The target is molybdenum cofactor cytidylyltransferase from an Acidobacteriota bacterium.

Target sequence: MKRVAGLILAAGKSERMGSPKPLLRIYGRTFLEHIASEAQQSNLTEVKIVLGFRAELILERLPQLRQYVIINPKYEKGQLSSLISGLKTLEGASLDGVMPFLVDHPFVNRQLINQLVDSFSNHDNPIVTPTYRKKRGHPLIFGDELFPELLNAPVDQGAQVVVRKYQDKILHVETDEAGILLDIDTPKAYQEYVLNRRTLNGD

Starting nanobody, numbered sequentially along the chain: QVQLVESGGGLVQSGDSLRLSCTASGRDISFFFMGWYRQAPGKRRELVADIIPGLGPDYADSVKGRFTISRDNTKDTVYLQMNSLKPEDTAVYYCNALDVFEKQQYWGKGTQVTVSS

Predicted starting complex, target first:
Amino acid sequence: MKRVAGLILAAGKSERMGSPKPLLRIYGRTFLEHIASEAQQSNLTEVKIVLGFRAELILERLPQLRQYVIINPKYEKGQLSSLISGLKTLEGASLDGVMPFLVDHPFVNRQLINQLVDSFSNHDNPIVTPTYRKKRGHPLIFGDELFPELLNAPVDQGAQVVVRKYQDKILHVETDEAGILLDIDTPKAYQEYVLNRRTLNGD
Amino acid sequence: QVQLVESGGGLVQSGDSLRLSCTASGRDISFFFMGWYRQAPGKRRELVADIIPGLGPDYADSVKGRFTISRDNTKDTVYLQMNSLKPEDTAVYYCNALDVFEKQQYWGKGTQVTVSS
Repeated sequence: MKRVAGLILAAGKSERMGSPKPLLRIYGRTFLEHIASEAQQSNLTEVKIVLGFRAELILERLPQLRQYVIINPKYEKGQLSSLISGLKTLEGASLDGVMPFLVDHPFVNRQLINQLVDSFSNHDNPIVTPTYRKKRGHPLIFGDELFPELLNAPVDQGAQVVVRKYQDKILHVETDEAGILLDIDTPKAYQEYVLNRRTLNGD
Repeated sequence: QVQLVESGGGLVQSGDSLRLSCTASGRDISFFFMGWYRQAPGKRRELVADIIPGLGPDYADSVKGRFTISRDNTKDTVYLQMNSLKPEDTAVYYCNALDVFEKQQYWGKGTQVTVSS
């Protein structure tokens, strides 16, 4: 089994309904708690959380996560800066890959994570992505051969520059998980209907 | 437009099992947040269980451990397996589908479940 670390990218300056995205809730858990719980109960070798914007508030609300947290004070440079910050803390861990999680994609579970890690372990592809009905989603795995390229990528262009460069070498893992295509920024009604689902009780 | 049709209700005795089905037509519901609600006479409609793509199912405390929600996206169908039924589970059970992209909620007409002592 290849050694893959999870990096939960939760440092960005993003709020919805007066709260940072990592603290938005579904089923009585915050997005950050849910993603961390599923990742920690998966076949990932280890899990780190990259915080930045309002990190103190997030850690006050979720003190049990403190031991997994890396602070990126330069989070305003973009999401790739947070990925780089996380990768640098993992140097010397003898990792075969990294699975970044985007906090605005909380629709993940340990079965999906394990399926991706298993597929990555059985193939030589430098990038693994899940698909649902042939549509590519999140999260993905970057192989360790791409770490130098990620570390040196222009932070203002993001990790997509690396993904596009290697698009012909992506292993697509077909799944039954429609959630890989969802995020909270896409469905306008999500925050009104899901966060207050009890109030949708036919009234 | 989505139409939801529930089936599988009936009259059973305490301790029995039932399996409810909710089949959708009109659109692909694989991205929808699906749920089961129930309403007993004189009571408010309450959430029983729901299932969101990519997340595990969630249950009301009163049914946790006895009921299981599942979905089959190839058949556009959601199921509610109800084990160890109690008289307190007597209600009309409604299927609910939430299209979060179109901000649209759909309800079925309901199926009666009656549990006798």

All structures and binding effects here are computed predictions, not measurements.

## Trial 1: L55I

The binder's L55, in CDR2, rests against the target's I26, Y27, H34 and F107. Under L55I, the predicted affinity moves upward. Isoleucine keeps those neighbours and adds the target's P106, so branching nearer the backbone probably suits this largely hydrophobic patch. This becomes the working design.

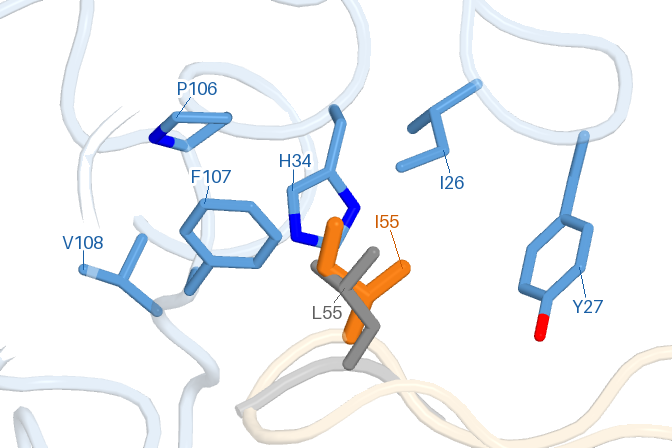
L55I among the target's I26, Y27, H34, P106 and F107, with the old side chain gray, the new one orange and target residues blue. Throughout, dashed lines are the polar contacts of just the one model drawn; the description keeps to bonds found in a majority of the models.

## Trial 2: D58Y+K103E

The binder's D58 (CDR2) touches the target's Y27 and forms a salt bridge with R197, while its K103 (CDR3) lies by the target's K188 and E192. Introduced together, D58Y+K103E give a predicted affinity that is badly compromised, and the binder cannot be placed reliably. Losing the salt bridge could hurt, as could putting an acid beside E192. Neither swap is kept.

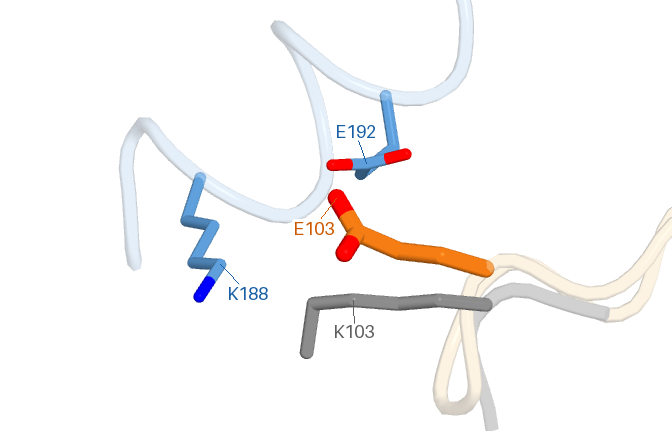
K103E near the target's K188 and E192, with the variant laid onto the earlier pose.

## Trial 3: F101L

The binder's F101, in CDR3, contacts the target's L182. For F101L, the predicted call is essentially unchanged binding. Leucine touches L182 too, suggesting that this contact doesn't need a ring. The working design keeps F101.

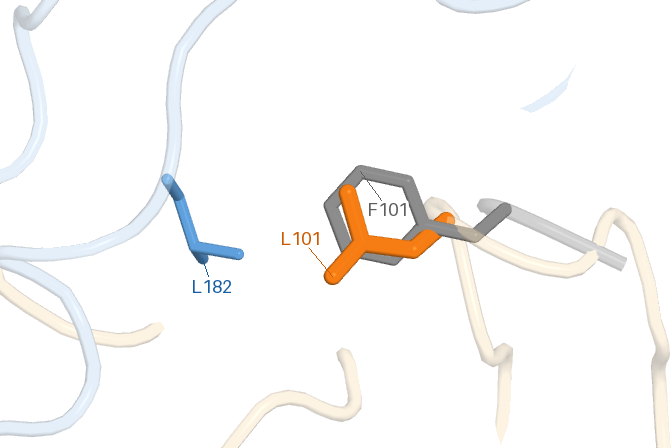
F101L beside the target's L182.

## Trial 4: I52Q

In CDR2, the binder's I52 nestles against the target's Y27, F107 and Y193, and its backbone hydrogen-bonds to Y27. Under I52Q, modelled affinity drops steeply, with no trustworthy pose. A polar amide is probably costly to bury among aromatic rings, so I52 stays.

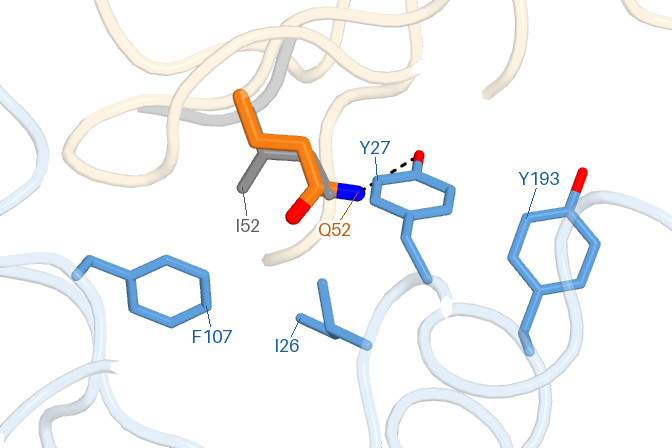
I52Q with the target's I26, Y27, F107 and Y193.

## Trial 5: G54L+L98D

The binder's G54 (CDR2) makes a backbone hydrogen bond to the target's N109, and its L98 (CDR3) touches the target's N196. With G54L+L98D introduced, expected affinity is severely compromised and the binding mode is uncertain. Leucine may be too bulky at 54, or a charge unwelcome at 98, but the effects can't be separated. Both swaps are dropped.

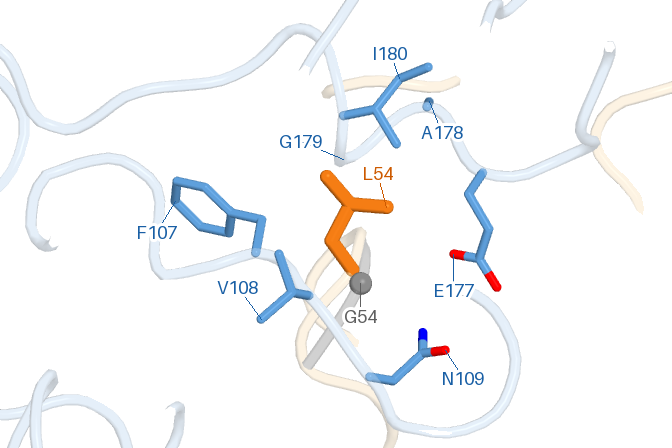
G54L near the target's F107, V108, N109 and E177, with the variant laid onto the earlier pose.

## Trial 6: D28F+K103E

The binder's D28, in CDR1, forms a salt bridge with the target's R133, and its K103 still sits by the target's K188 and E192. The predicted call on D28F+K103E is reduced binding, without a dependable pose. Phenylalanine cannot pair with arginine's charge as aspartate does. K103E is common to this trial and trial 2, which makes it suspect without isolating it. The working design stands.

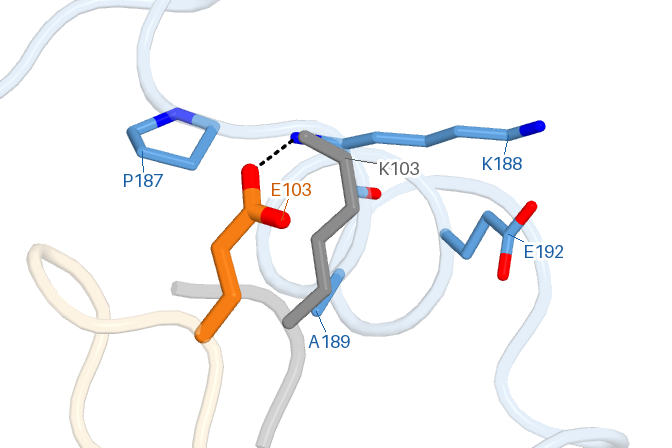
K103E with the target's P187, K188, A189 and E192.

## Trial 7: L98F+Q105N

Both CDR3 residues meet the target's N196, L98 by simple contact and Q105 through a hydrogen bond. Under L98F+Q105N, predicted affinity rises. The binder's N105 preserves the hydrogen bond, while its F98 lies against the target's A189, E192 and Y193. A broad ring plausibly covers this helical surface better, though this trial cannot divide the credit. Both swaps are carried forward.

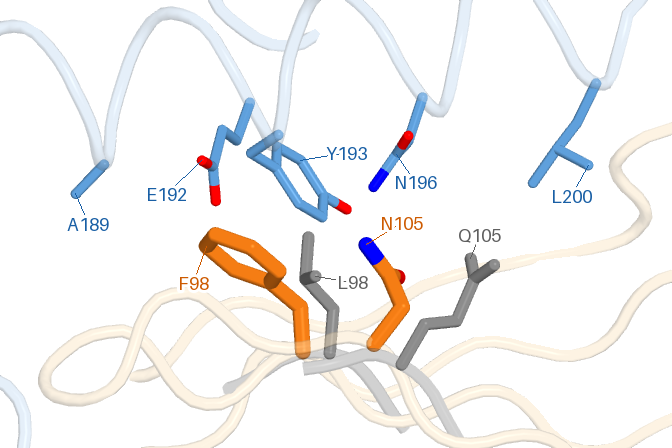
L98F+Q105N with the target's A189, E192, Y193, N196 and L200.

## Trial 8: F31G

The binder's F31, in CDR1, sits among the target's Y132, A178, L181 and L182. Introduced into the binder, F31G improves the computed affinity. The ring's contacts disappear, but the glycine backbone hydrogen-bonds to Y132, and the binder's F33 gains the target's L182 and R197. The binder's Y37 also hydrogen-bonds to the backbone of R197. Removing bulk may let the surrounding residues seat better. G31 joins the working design.

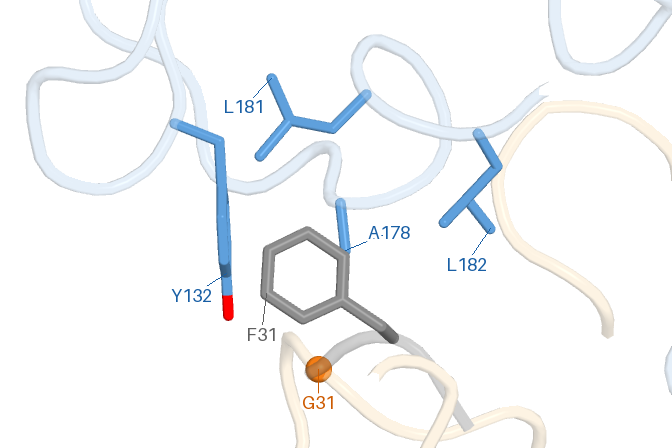
F31G with the target's Y132, A178, L181 and L182.

## Trial 9: S30R+G35K

In CDR1, the binder's S30 touches and hydrogen-bonds to the target's Y132, while its G35 only grazes the target's R197. For S30R+G35K, the prediction is much weaker binding and no settled pose. Both swaps put long, positive side chains where small ones were, near the target's R133 and R197 respectively, so crowding or repulsion is plausible. Neither is retained.

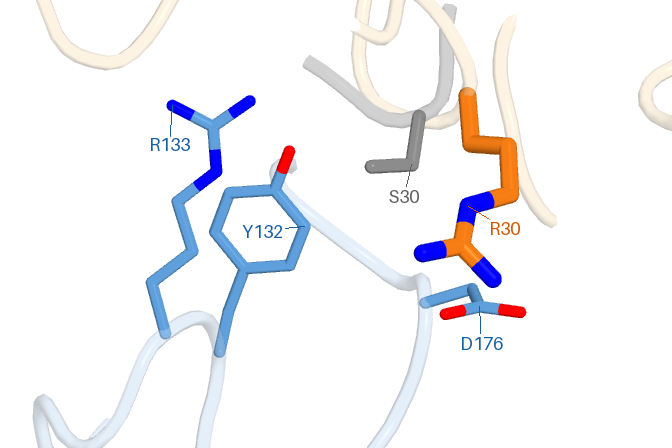
S30R near the target's Y132, R133 and D176.

## Trial 10: F33Y

The binder's F33, in CDR1, is surrounded by the target's F107, L182, Y193 and R197. Under F33Y, predicted affinity falls sharply and the placement becomes unreliable. Only a hydroxyl is added, which suggests the site lacks room or a hydrogen-bonding partner for it. F33 remains.

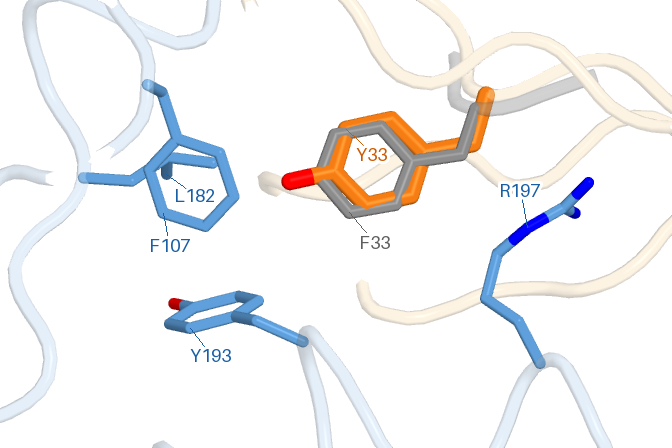
F33Y among the target's F107, L182, Y193 and R197.

## Trial 11: D58V

The binder's D58 still touches the target's Y27, with its salt bridge now going to R198. Introducing D58V compromises the modelled affinity. Valine keeps the Y27 contact but cannot form the bridge, and the binder's I55 loses touch with Y27. An acid seems useful beside the target's adjacent arginines, and D58 is retained.

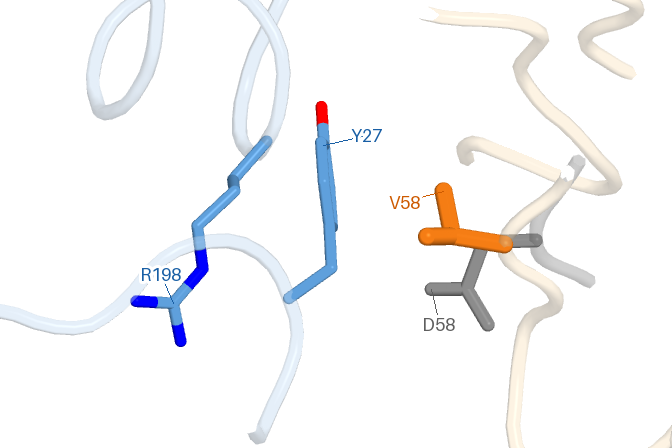
D58V with the target's Y27 and R198.

## Trial 12: F98L

The binder's F98 now leans on the target's Y193. Putting leucine back with F98L, the predicted call is greatly reduced binding. Leucine hardly reaches the target's Y193 and R197, so the ring's size and flat face probably matter. This isolates position 98 and supports a role for L98F in trial 7, although the background now includes G31. F98 stays.

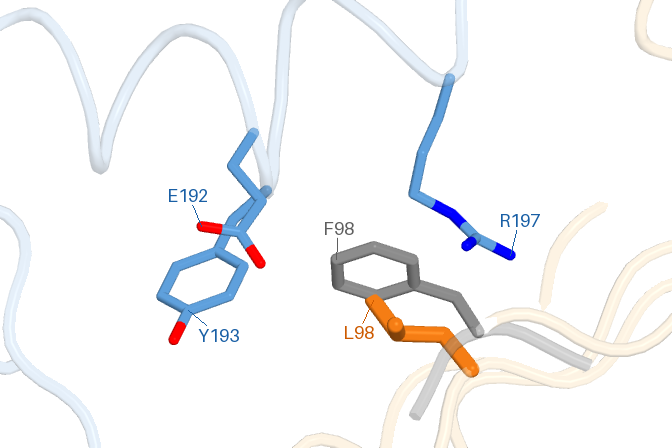
F98L beside the target's E192, Y193 and R197.

## Trial 13: D28N+F33Y

The binder's D28 pairs with the target's R133, and its F33 contacts the target's F107, L182, Y193 and R197. Under D28N+F33Y, expected affinity moves far downward. Asparagine makes a hydrogen bond to R133 in place of the salt bridge, and tyrosine loses F107. F33Y alone already gives a large predicted loss, so the cost of D28N is unknown. Both are discarded.

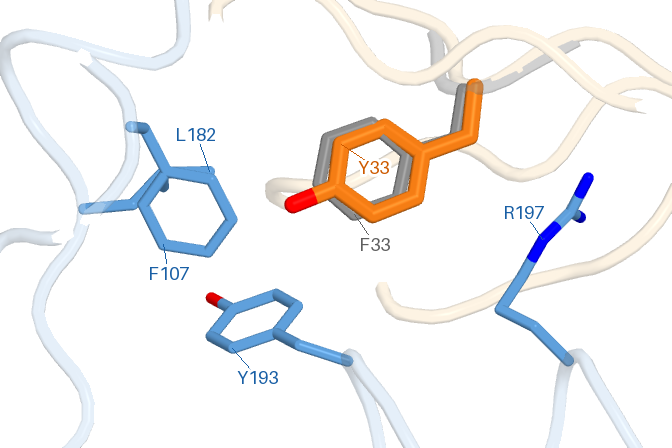
F33Y with the target's F107, L182, Y193 and R197.

## Trial 14: F101L

The binder's F101 now contacts the target's Y132, A178 and L181, which the binder's F31 used to touch. Introduced into this background, F101L leaves the predicted affinity heavily compromised. Leucine touches the target's Y132, R133 and L181 but misses A178, and the binder's S30 and G31 both lose their hydrogen bonds to Y132.

The same swap is about neutral in trial 3. The likely difference is that F101 has since taken over the patch F31 vacated, where a ring is harder to replace. F101 is kept.

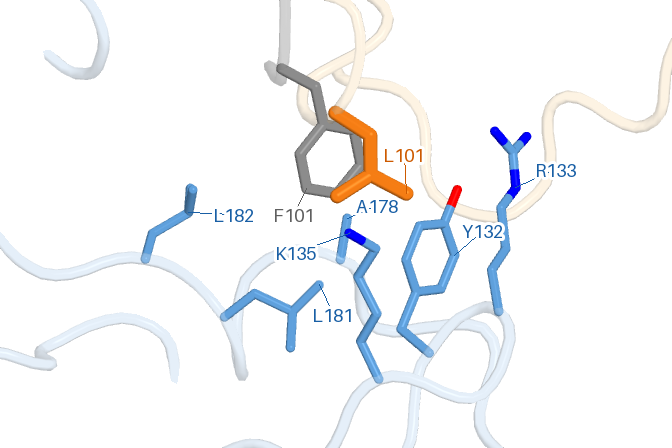
F101L with the target's Y132, R133, A178 and L181.

## Trial 15: G54P

The binder's G54 only skims the target's surface, including the loop from P106 to N109. The predicted call on G54P is enhanced binding. Proline fits against the target's F107, V108 and N109, with a backbone hydrogen bond to N109, and the binder's I52 picks up the target's I26. The compact ring probably fills a shallow gap and may stiffen CDR2. So there is room for a side chain here, whatever the problem with G54L+L98D. P54 enters the working design.

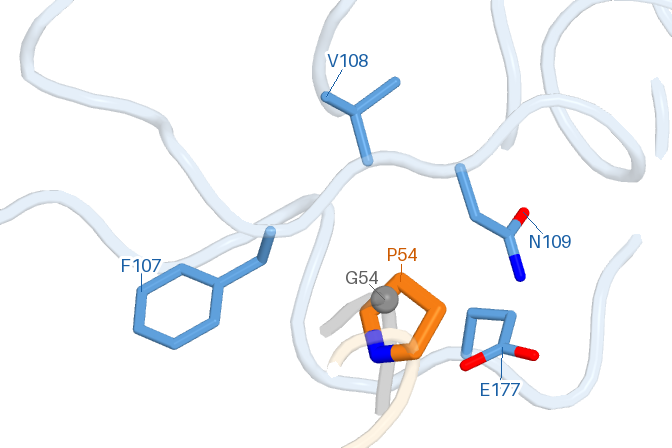
G54P beside the target's F107, V108, N109 and E177.

## Trial 16: P57T

The binder's P57, in CDR2, makes only marginal contact with the target's Y27. Under P57T, computed affinity moves upward. Threonine is just as peripheral, so its own contacts don't explain the gain. Elsewhere, the binder's P54 reaches the target's E177 and its framework R71 forms a salt bridge with E177, while a few other contacts lapse. Releasing proline's constraint may let the loop settle differently. T57 is carried forward.

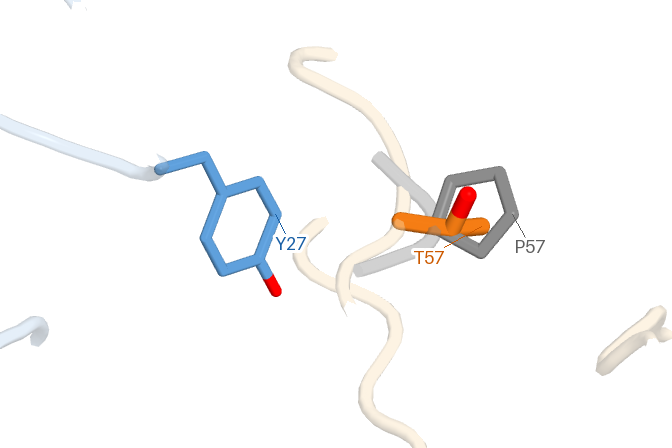
P57T near the target's Y27.

## Trial 17: S30G+F101V

The binder's S30 hydrogen-bonds to the target's Y132 and touches D176, while its F101 covers the target's Y132, A178 and L181. Together, S30G+F101V give a much poorer predicted affinity. Glycine makes backbone hydrogen bonds to the target's Y132 and R133, and valine touches Y132 and K135 but leaves A178 and L181. The binder's F33 also loses the target's F107 and Y193. Shrinking 101 is a plausible cause given trial 14, though S30G may contribute. Neither swap is kept.

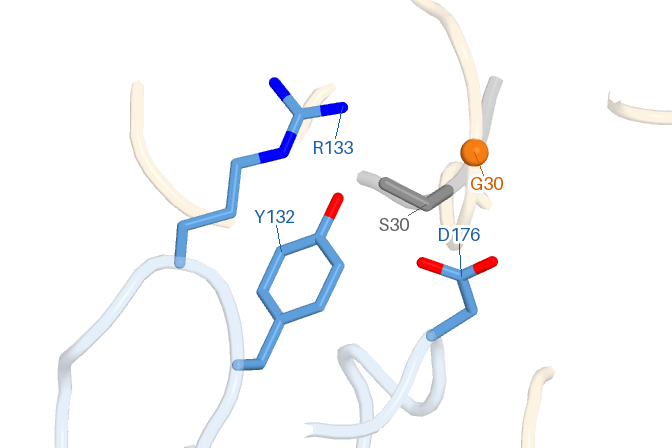
S30G with the target's Y132, R133 and D176.

## Trial 18: V100W

In CDR3, the binder's V100 touches the target's L182 and makes a backbone hydrogen bond to Y193. For V100W, the predicted call is far weaker binding. Tryptophan contacts the target's A178, L181 and L182 and hydrogen-bonds to the backbone of A178, but the Y193 bond is gone. The binder's F101 loses A178, and its F33 loses the target's F107. The large ring seems to gain its contacts by displacing its neighbours, and V100 stays.

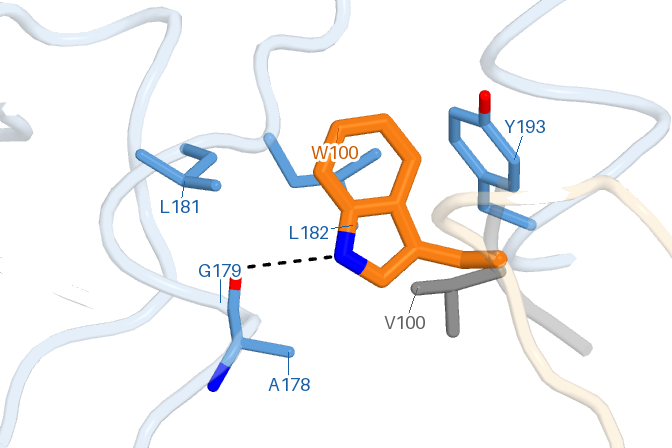
V100W with the target's A178, L181, L182 and Y193.

## The final design

The best design overall is the one from trial 16, carrying F31G+G54P+L55I+P57T+L98F+Q105N. Its interface is modelled with confidence, and it is predicted to bind far better than the starting nanobody.

Final sequence: QVQLVESGGGLVQSGDSLRLSCTASGRDISGFFMGWYRQAPGKRRELVADIIPPIGTDYADSVKGRFTISRDNTKDTVYLQMNSLKPEDTAVYYCNAFDVFEKQNYWGKGTQVTVSS

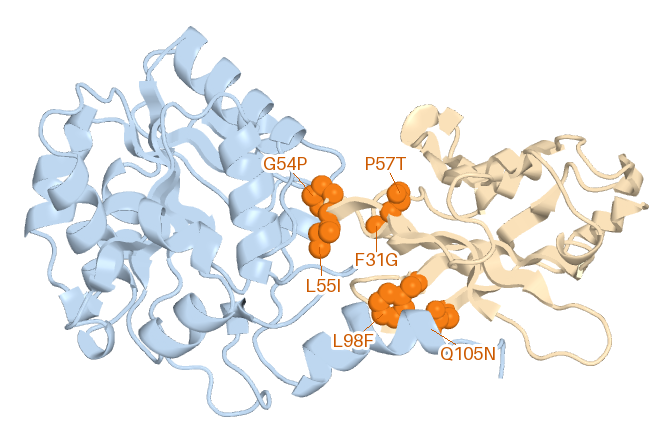
The whole final complex, with the target pale blue, the binder pale orange and the side chains that differ from the start as orange spheres.

## What the target wants

The predictions favor a closely fitted hydrophobic centre. The binder's F33 and I52 meet the surface around the target's F107, with I55 and a compact P54 alongside. In CDR3, the models prefer phenylalanine at 98 against the target's Y193, and a modest side chain such as valine at 100. Glycine is favored at 31, and in that setting so is phenylalanine at 101, covering the target's Y132, A178 and L181. Threonine is preferred to proline at 57, probably for indirect reasons.

Around this centre, the predictions favor complementary charges. The binder's D58, beside the target's R197 and R198, has the most direct support. The final model also pairs the binder's D28, D50, R71 and K103 with the target's R133, R197, E177 and E192 respectively, though none of these binder residues is tested alone.

The predictions argue against polar groups at binder positions 33 and 52, losing the acid at 58, tryptophan at 100, and smaller side chains at 98 or, once G31 is present, at 101. Long positive residues at 30 and 35 also look unfavorable, at least as a pair.